# Questions and Answers on a Nanobody Against a RelE/ParE Family Toxin

Q: What surface does the binder cover?

A: The target is a type II toxin-antitoxin system toxin of the RelE/ParE family, from Planctomycetia. The binder, a nanobody, sits mainly on helical surface, with a short stretch of strand at the edge. Acidic side chains there lie beside oily patches, so both charge and greasy contact are on offer. Structures and outcomes alike are computed, not measured: each verdict on binding is a model's estimate of the interface, and real binding remains unknown.

Target sequence: MFEYEWLEPILDKLTRIYVSLDVPSRDRMAGAVEGFNARLASEPLDVGESRVGGYRVAFVSVLMITFHVNLTTRRVRVTDVIRFGR

Starting binder sequence: QVQLVESGGGLVQTGGSLRLSCAASGRTSSIGAMGWFRQAPGKEREFVSSIRWSTGSTFYANSVKGRFTISRDNAKNTVYLQMNSLKAEDTAVYYCAAGRPNAVFPLEERNYRYWGQGTQVTVSS

Co-folded model of the target and the binder:
Amino acid sequence: MFEYEWLEPILDKLTRIYVSLDVPSRDRMAGAVEGFNARLASEPLDVGESRVGGYRVAFVSVLMITFHVNLTTRRVRVTDVIRFGR
Amino acid sequence: QVQLVESGGGLVQTGGSLRLSCAASGRTSSIGAMGWFRQAPGKEREFVSSIRWSTGSTFYANSVKGRFTISRDNAKNTVYLQMNSLKAEDTAVYYCAAGRPNAVFPLEERNYRYWGQGTQVTVSS
Repeated sequence: MFEYEWLEPILDKLTRIYVSLDVPSRDRMAGAVEGFNARLASEPLDVGESRVGGYRVAFVSVLMITFHVNLTTRRVRVTDVIRFGR
Repeated sequence: QVQLVESGGGLVQTGGSLRLSCAASGRTSSIGAMGWFRQAPGKEREFVSSIRWSTGSTFYANSVKGRFTISRDNAKNTVYLQMNSLKAEDTAVYYCAAGRPNAVFPLEERNYRYWGQGTQVTVSS
């Protein structure tokens, strides 16, 4: 199993996106992010698409999420999030 | 392990102001965010405002944005909610809450482990 974390400034960005949504959309995004986090803990290399330097990019709900997988320490760090979709 | 004590509630006229305080004590090093929720009679408890402790970033429900201001005093482990331009729909019991570090959605009740007893705010016309 991997340990995952969202860097705190990135959690702030996620929170600002979250508050901009109506309530049904907030619920859908929260569920999608919870599922994404569970996948990062178990199978982070199966999530999203590979980039250079151990980074990966995933599309989750209306979000584009960038994260780094360190196989040596078995840690995943979410390093960016932006609103991508509707 | 963390105790929260609210104060500052009361009766105020429409257009008036109130300042709520919430002092945290106990294992305050485990606090990652503090905030305010409110519950009007017959309604579900709703998010009002929060502050992420490490970054100082603040968040507001759309219904209070521009009227309410959350602030903190790190030395006292205390947060304040300045409520201006109060409306009848702001009438509720206001609860202080504290959440763990790295809470993904600091607006959701499930991310807040510690709760105060609540303070009544009543806005009359």

Q: How does the starting design sit there?

A: Numbering runs sequentially along each chain. In the binder's CDR2, R52 forms a salt bridge with target D12, while S54, T55 and S57 hydrogen-bond to target E8 or D12. In CDR3, F105 lies against target L14, Y18, M29, A30 and V33, and R110 pairs with target E34. This design is the first incumbent, the one each edit must beat.

## A103M + V104L

Q: What happens when two neighbouring CDR3 residues, A103 and V104, become the larger methionine and leucine?

A: The modelled interface improves, and the pair becomes the new incumbent. M103 touches target L11 only slightly, as A103 does. L104 gives up V104's contact with L11, but its backbone hydrogen-bonds to T15. Nearby, binder N102 gains hydrogen bonds to E8 and to the backbone of W6. Those polar contacts may outweigh small losses at F59, F105 and L107; the two edits' shares cannot be separated.

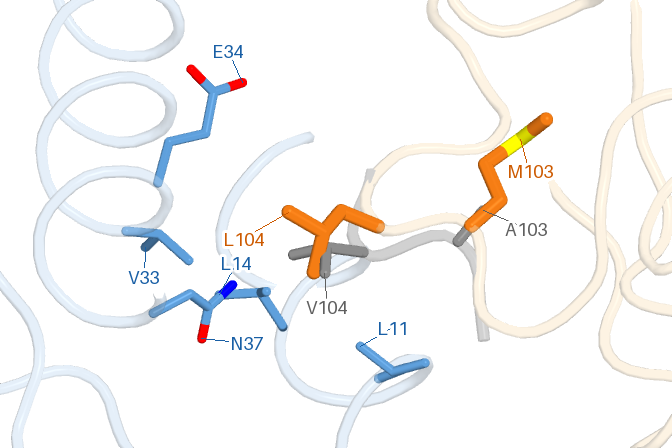
Close-up of A103M + V104L with target residues L11, L14, V33, E34 and N37; old side chains are gray, new ones orange and the target's blue. In every panel, a dashed line is a polar contact in that particular model; only those that persist from model to model count as bonds in the text.

## S57K + F105M

Q: What do a lysine at S57 in CDR2 and a methionine at F105 in CDR3 do together?

A: The pair is expected to be a much weaker binder, so the incumbent stays. Before the step, S57 hydrogen-bonds to target D12 and F105 rests on L14, Y18, M29 and A30. The model finds no dependable placement for the variant, so its new contacts cannot be read. Methionine is oily but lacks phenylalanine's aromatic ring, a possible cost, though the blame could also lie with S57K.

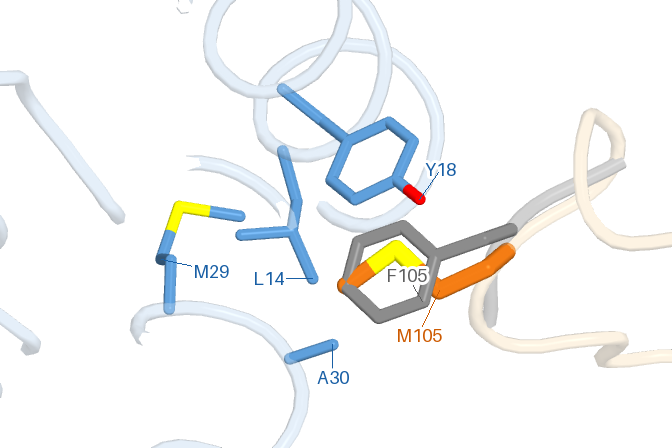
Close-up of F105M with target residues L14, Y18, M29 and A30.

## R52H + L104S

Q: How does the incumbent respond to histidine at R52 in CDR2 and serine at L104 in CDR3?

A: Predicted affinity falls sharply, and neither edit is kept. R52 starts with a salt bridge to target D12, a hydrogen bond to T15 and contact with L11; L104 offers a backbone hydrogen bond to T15. No trustworthy pose emerges afterwards. Histidine carries a positive charge less reliably than arginine, which may weaken the pairing with D12, but the serine's share is unknown.

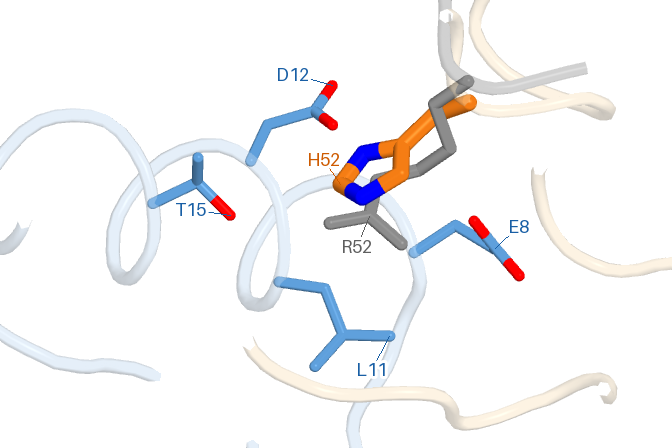
Close-up of R52H with target residues E8, L11, D12 and T15.

## R52D + L107D

Q: What if R52 in CDR2 and L107 in CDR3 both become aspartate?

A: This step is predicted to weaken binding greatly; the incumbent is unchanged. R52's positive charge faces target D12, and L107 lies against V19. The variant's placement is too uncertain to show what replaces those contacts. A negative charge at 52 would probably repel D12, while a charged group at 107 suits an oily neighbour poorly. The two effects remain entangled.

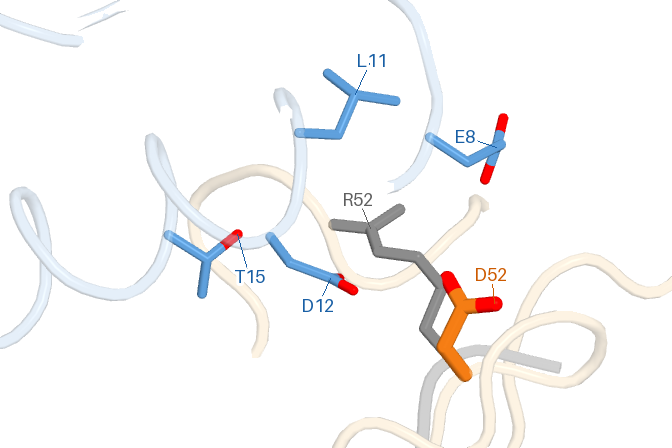
Close-up of R52D, laid onto the earlier design's pose, with target residues E8, L11, D12 and T15.

## F105L + P106G

Q: Can the neighbouring CDR3 residues F105 and P106 become leucine and glycine?

A: The modelled interface deteriorates badly, so both edits are dropped. F105 covers target L14, Y18, M29 and A30, and P106 touches T15. The model cannot place the variant with confidence. Leucine keeps the oily character but loses the aromatic ring, and glycine has no side chain to offer; either change, or both, could contribute.

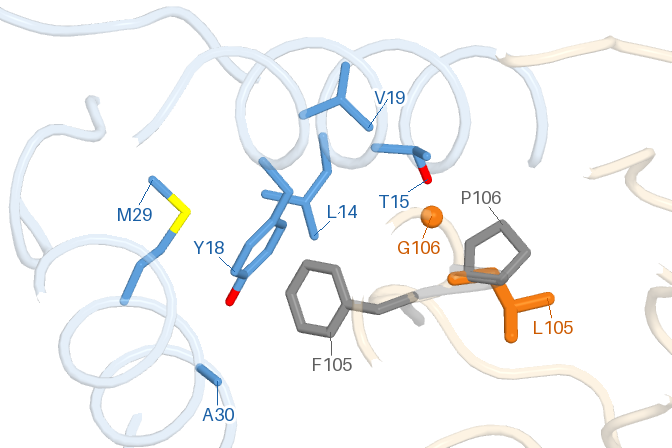
Close-up of F105L + P106G with target residues L14, T15, Y18, V19, M29 and A30.

## L107F

Q: Does a larger, aromatic side chain suit position 107 in CDR3?

A: Predicted affinity falls, and the incumbent keeps L107. F107 actually touches more of the target, reaching T15 and Y18 as well as V19. However, binder E108 now lies near target D27, and two negative charges tend to repel. That may offset the added contact, a reminder that more touching need not mean a better prediction.

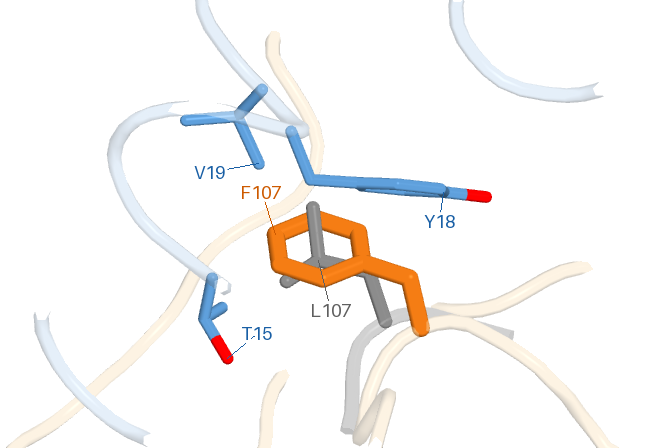
Close-up of L107F with target residues T15, Y18 and V19.

## R52K + N102D

Q: What follows when R52 in CDR2 becomes lysine and N102 in CDR3 becomes aspartate?

A: The result is expected to be a far weaker binder, and the incumbent stands. R52 holds D12, T15 and L11 on the target; N102 hydrogen-bonds to E8 and the backbone of W6, and touches L11. No reliable new contacts can be read. Lysine preserves the positive charge, but aspartate puts a negative one near E8, where repulsion is plausible. The pair does not show which edit matters more.

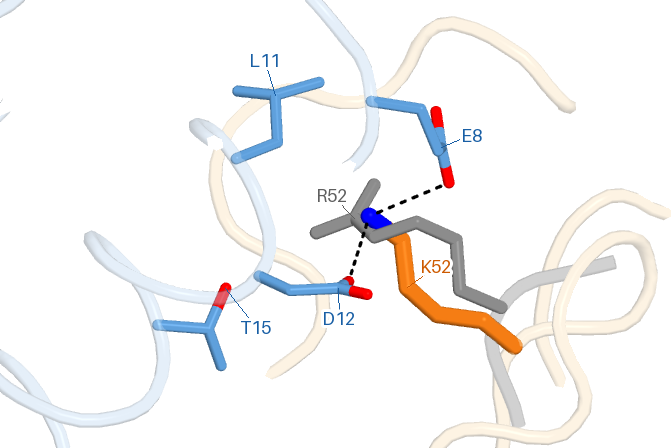
Close-up of R52K with target residues E8, L11, D12 and T15.

## F105Y + E108V

Q: How do tyrosine at F105 and valine at E108, both in CDR3, fare together?

A: The modelled interface is essentially unchanged, so the incumbent remains. Y105 keeps F105's contacts with target L14, Y18, M29 and A30. V108 still touches Y18 but loses E108's hydrogen bond to it. Tyrosine retains an aromatic ring, which may be why the oily contact survives, and the lost hydrogen bond seems tolerable in this pairing.

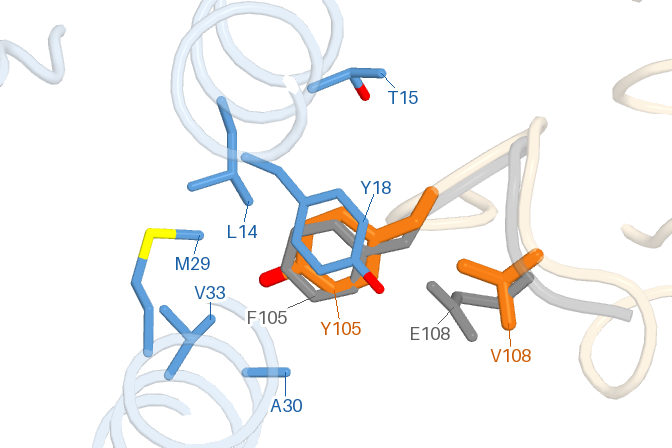
Close-up of F105Y + E108V with target residues L14, T15, Y18, M29, A30 and V33.

## W53L + P106I

Q: What changes when W53 in CDR2 becomes leucine and P106 in CDR3 becomes isoleucine?

A: Predicted affinity holds about level, and neither edit is carried forward. Residue 53 has no lasting contact with the target before or after. P106 touches T15, whereas I106 does not, and R52 also loses its hydrogen bond to T15. With so little predicted effect, these particular contacts with T15 may contribute only modestly.

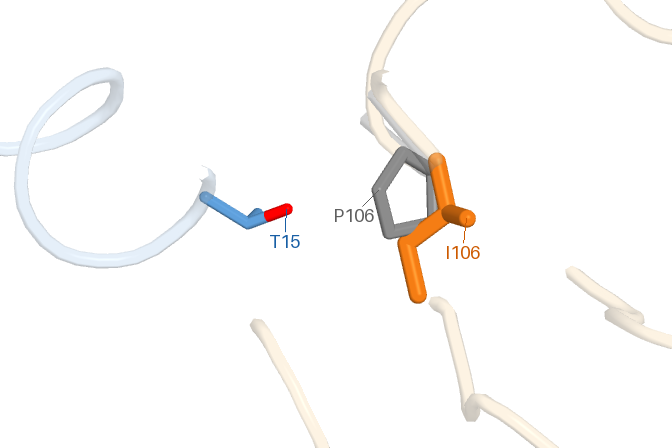
Close-up of P106I with target residue T15.

## F59K + L104I

Q: Can F59 in CDR2 become lysine while L104 in CDR3 becomes isoleucine?

A: This step is predicted to weaken binding heavily; the incumbent holds. F59 lies against target T15 and R16, and L104's backbone hydrogen-bonds to T15. The variant has no well-determined pose. Lysine near R16 would set two positive charges close together, a plausible penalty, but the isoleucine may also contribute.

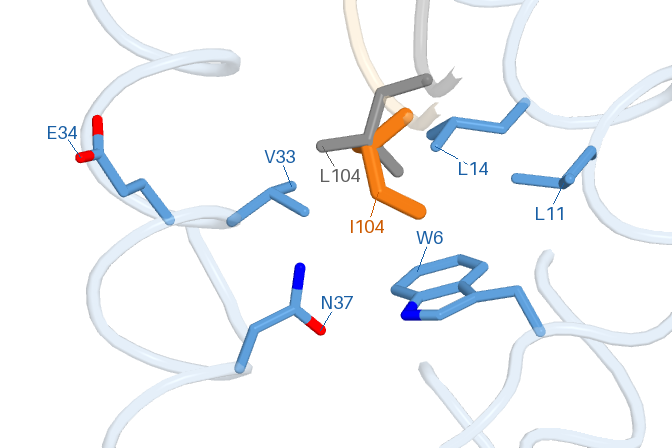
Close-up of L104I with target residues W6, L11, L14, V33, E34 and N37.

## S54T + S57R

Q: What do threonine at S54 and arginine at S57, both in CDR2, do to the interface?

A: The modelled interface deteriorates, and the incumbent is retained. T54 keeps the hydrogen bond to target E8. R57 gains a salt bridge with D12 but also comes near R16, a like charge. Elsewhere, N102 loses its hydrogen bond to E8, L104 loses its backbone bond to T15, and E108 nears D27. The new salt bridge apparently does not repay these costs.

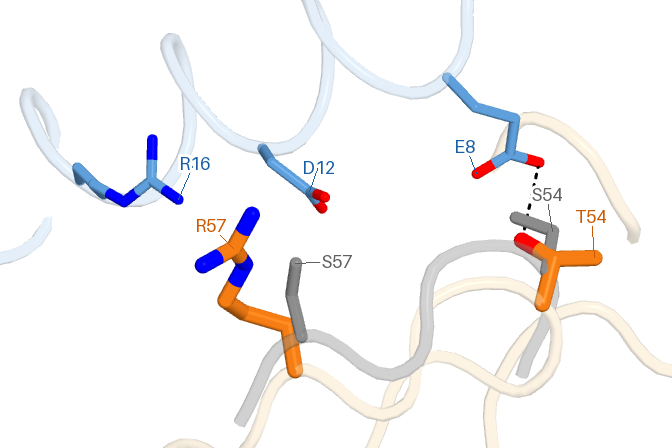
Close-up of S54T + S57R with target residues E8, D12 and R16.

## N102Q

Q: What does a slightly longer side chain do at N102 in CDR3?

A: The single edit is predicted to strengthen binding, and it joins the incumbent. Q102 retains the hydrogen bonds to target E8 and the backbone of W6. It gives up contact with L11 but now lies against E5 and W6. Glutamine has the same amide group as asparagine on a longer chain, which probably helps it cover more of this edge while staying uncharged.

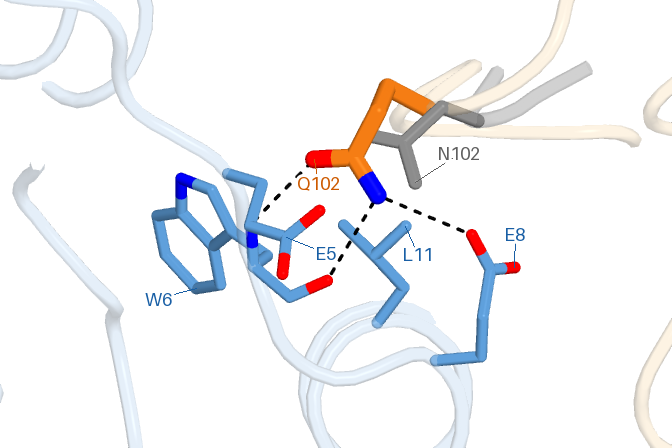
Close-up of N102Q with target residues E5, W6, E8 and L11.

## S57N + L104M

Q: With Q102 in place, how do asparagine at S57 in CDR2 and methionine at L104 in CDR3 perform?

A: Predicted affinity drops sharply, so the incumbent stays. N57 keeps S57's contacts with target D12. M104 keeps the backbone hydrogen bond to T15 and trades V33 for W6 and L11. F59 loses R16, and Q102 loses its packing against W6. These modest shifts do not clearly explain so large a fall.

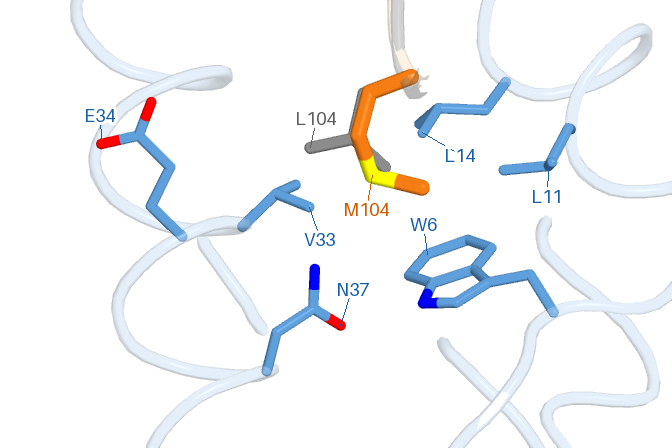
Close-up of L104M with target residues W6, L11, L14, V33, E34 and N37.

## L104H

Q: What does histidine alone do at L104?

A: It is expected to be a much weaker binder, and L104 stays. H104 gains hydrogen bonds to target W6 and N37, touches W6, L11 and L14, and keeps the backbone bond to T15. It loses V33, while Q102 no longer lies against W6. Histidine's polarity may suit these oily surroundings poorly, but the contact list alone would not predict such a large decline.

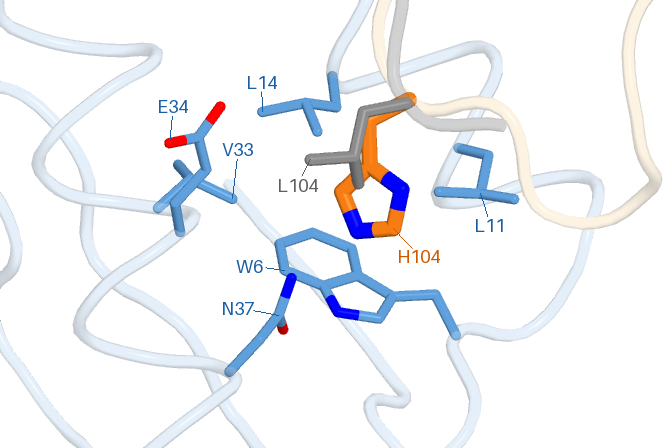
Close-up of L104H with target residues W6, L11, L14, V33, E34 and N37.

## L104I + F105Y

Q: What if L104 becomes isoleucine and its CDR3 neighbour F105 becomes tyrosine?

A: The modelled interface worsens greatly, leaving the incumbent in place. I104 exchanges target V33 for L11 and L14 and keeps the backbone bond to T15. Y105 loses M29, and Q102 loses its packing on W6. Since F105Y sits in an earlier pair with little net effect, the isoleucine, with its different branching, is the likelier suspect, though not a proven one.

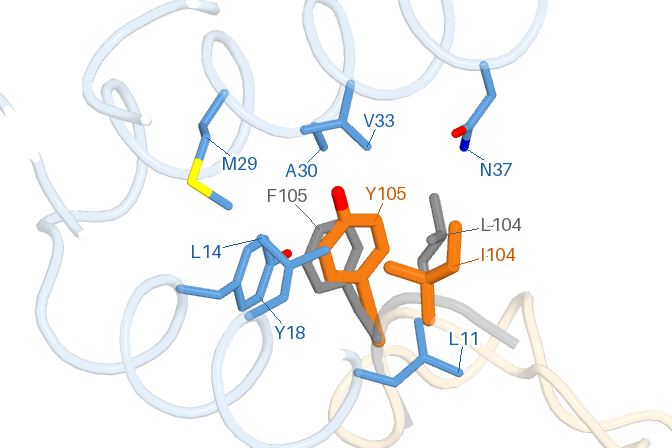
Close-up of L104I + F105Y with target residues L11, L14, Y18, M29, A30, V33 and N37.

## P101R + E108L

Q: How does CDR3 behave with arginine at P101 and leucine at E108?

A: The modelled interface improves, and both edits enter the incumbent. R101 makes only slight contact with target E8. L108 loses E108's hydrogen bond to Y18 but still lies against it, an oily match that may help. L104 also gains contact with W6, L14 and E34, while small contacts at T55, S57 and F59 disappear. The gain belongs to the pair.

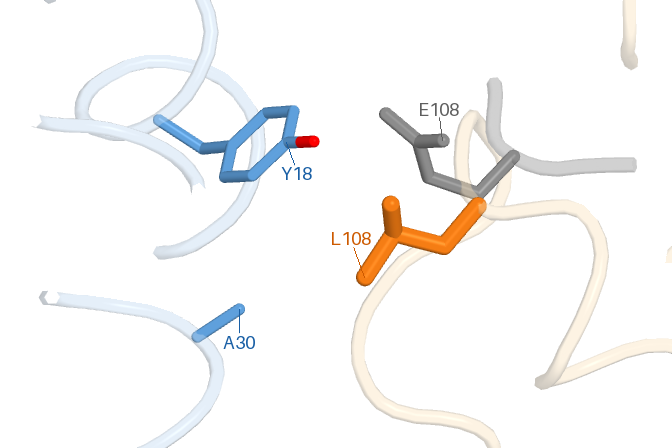
Close-up of E108L with target residues Y18 and A30.

## N111E

Q: What does a negative charge do at N111, near the end of CDR3?

A: Predicted affinity barely moves, so N111 stays. N111 only grazes target E34; E111 sits near it with the same charge, which offers no obvious attraction. L104 regains a backbone hydrogen bond to T15 but loses contact with E34, so the small changes may roughly cancel.

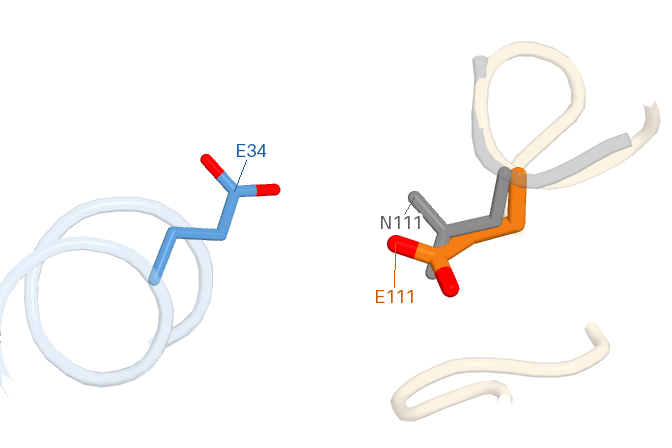
Close-up of N111E with target residue E34.

## The final design

Q: Which design leads overall?

A: The overall best carries P101R + N102Q + A103M + V104L + E108L. It is predicted to be a far stronger binder than the starting design.

Final binder sequence: QVQLVESGGGLVQTGGSLRLSCAASGRTSSIGAMGWFRQAPGKEREFVSSIRWSTGSTFYANSVKGRFTISRDNAKNTVYLQMNSLKAEDTAVYYCAAGRRQMLFPLLERNYRYWGQGTQVTVSS

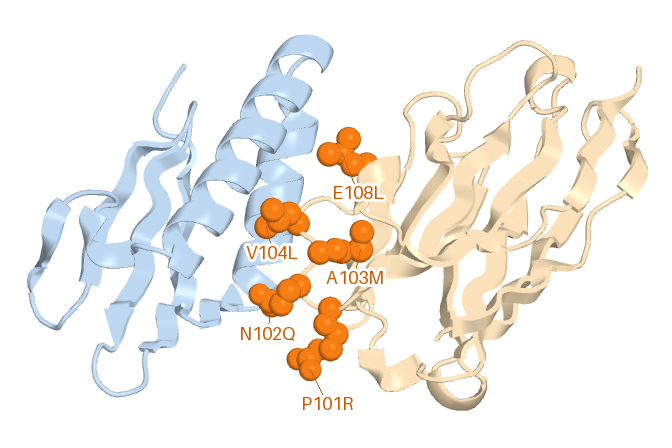
The whole final complex, with the target pale blue, the binder pale orange and the side chains that differ from the start shown as orange spheres.

## What this target wants from a binder

Q: Which positions carry the interface, and what should they hold?

A: The predictions favor arginine at 52, facing target D12; histidine, aspartate and lysine all appear in much weaker pairs, though none is tested alone. At 57, small serine remains the best choice seen, with larger replacements losing only in combinations.

Position 102 favors uncharged glutamine, which reaches E5, W6 and E8. Position 104 favors leucine: histidine fails alone, and serine, isoleucine and methionine fail in pairs. At 105, an aromatic ring looks valuable against L14, Y18, M29 and A30. Leucine at 107 is predicted to beat phenylalanine, and an oily residue at 108 suits Y18. R110 keeps its salt bridge with E34 throughout the confident models, but is never varied.

Q: What is best avoided?

A: Be wary of negative charge facing D12 or E8, and of positive charge crowding R16. Do not judge an edit by its contact count: L107F and L104H both add contacts yet are predicted to bind less well.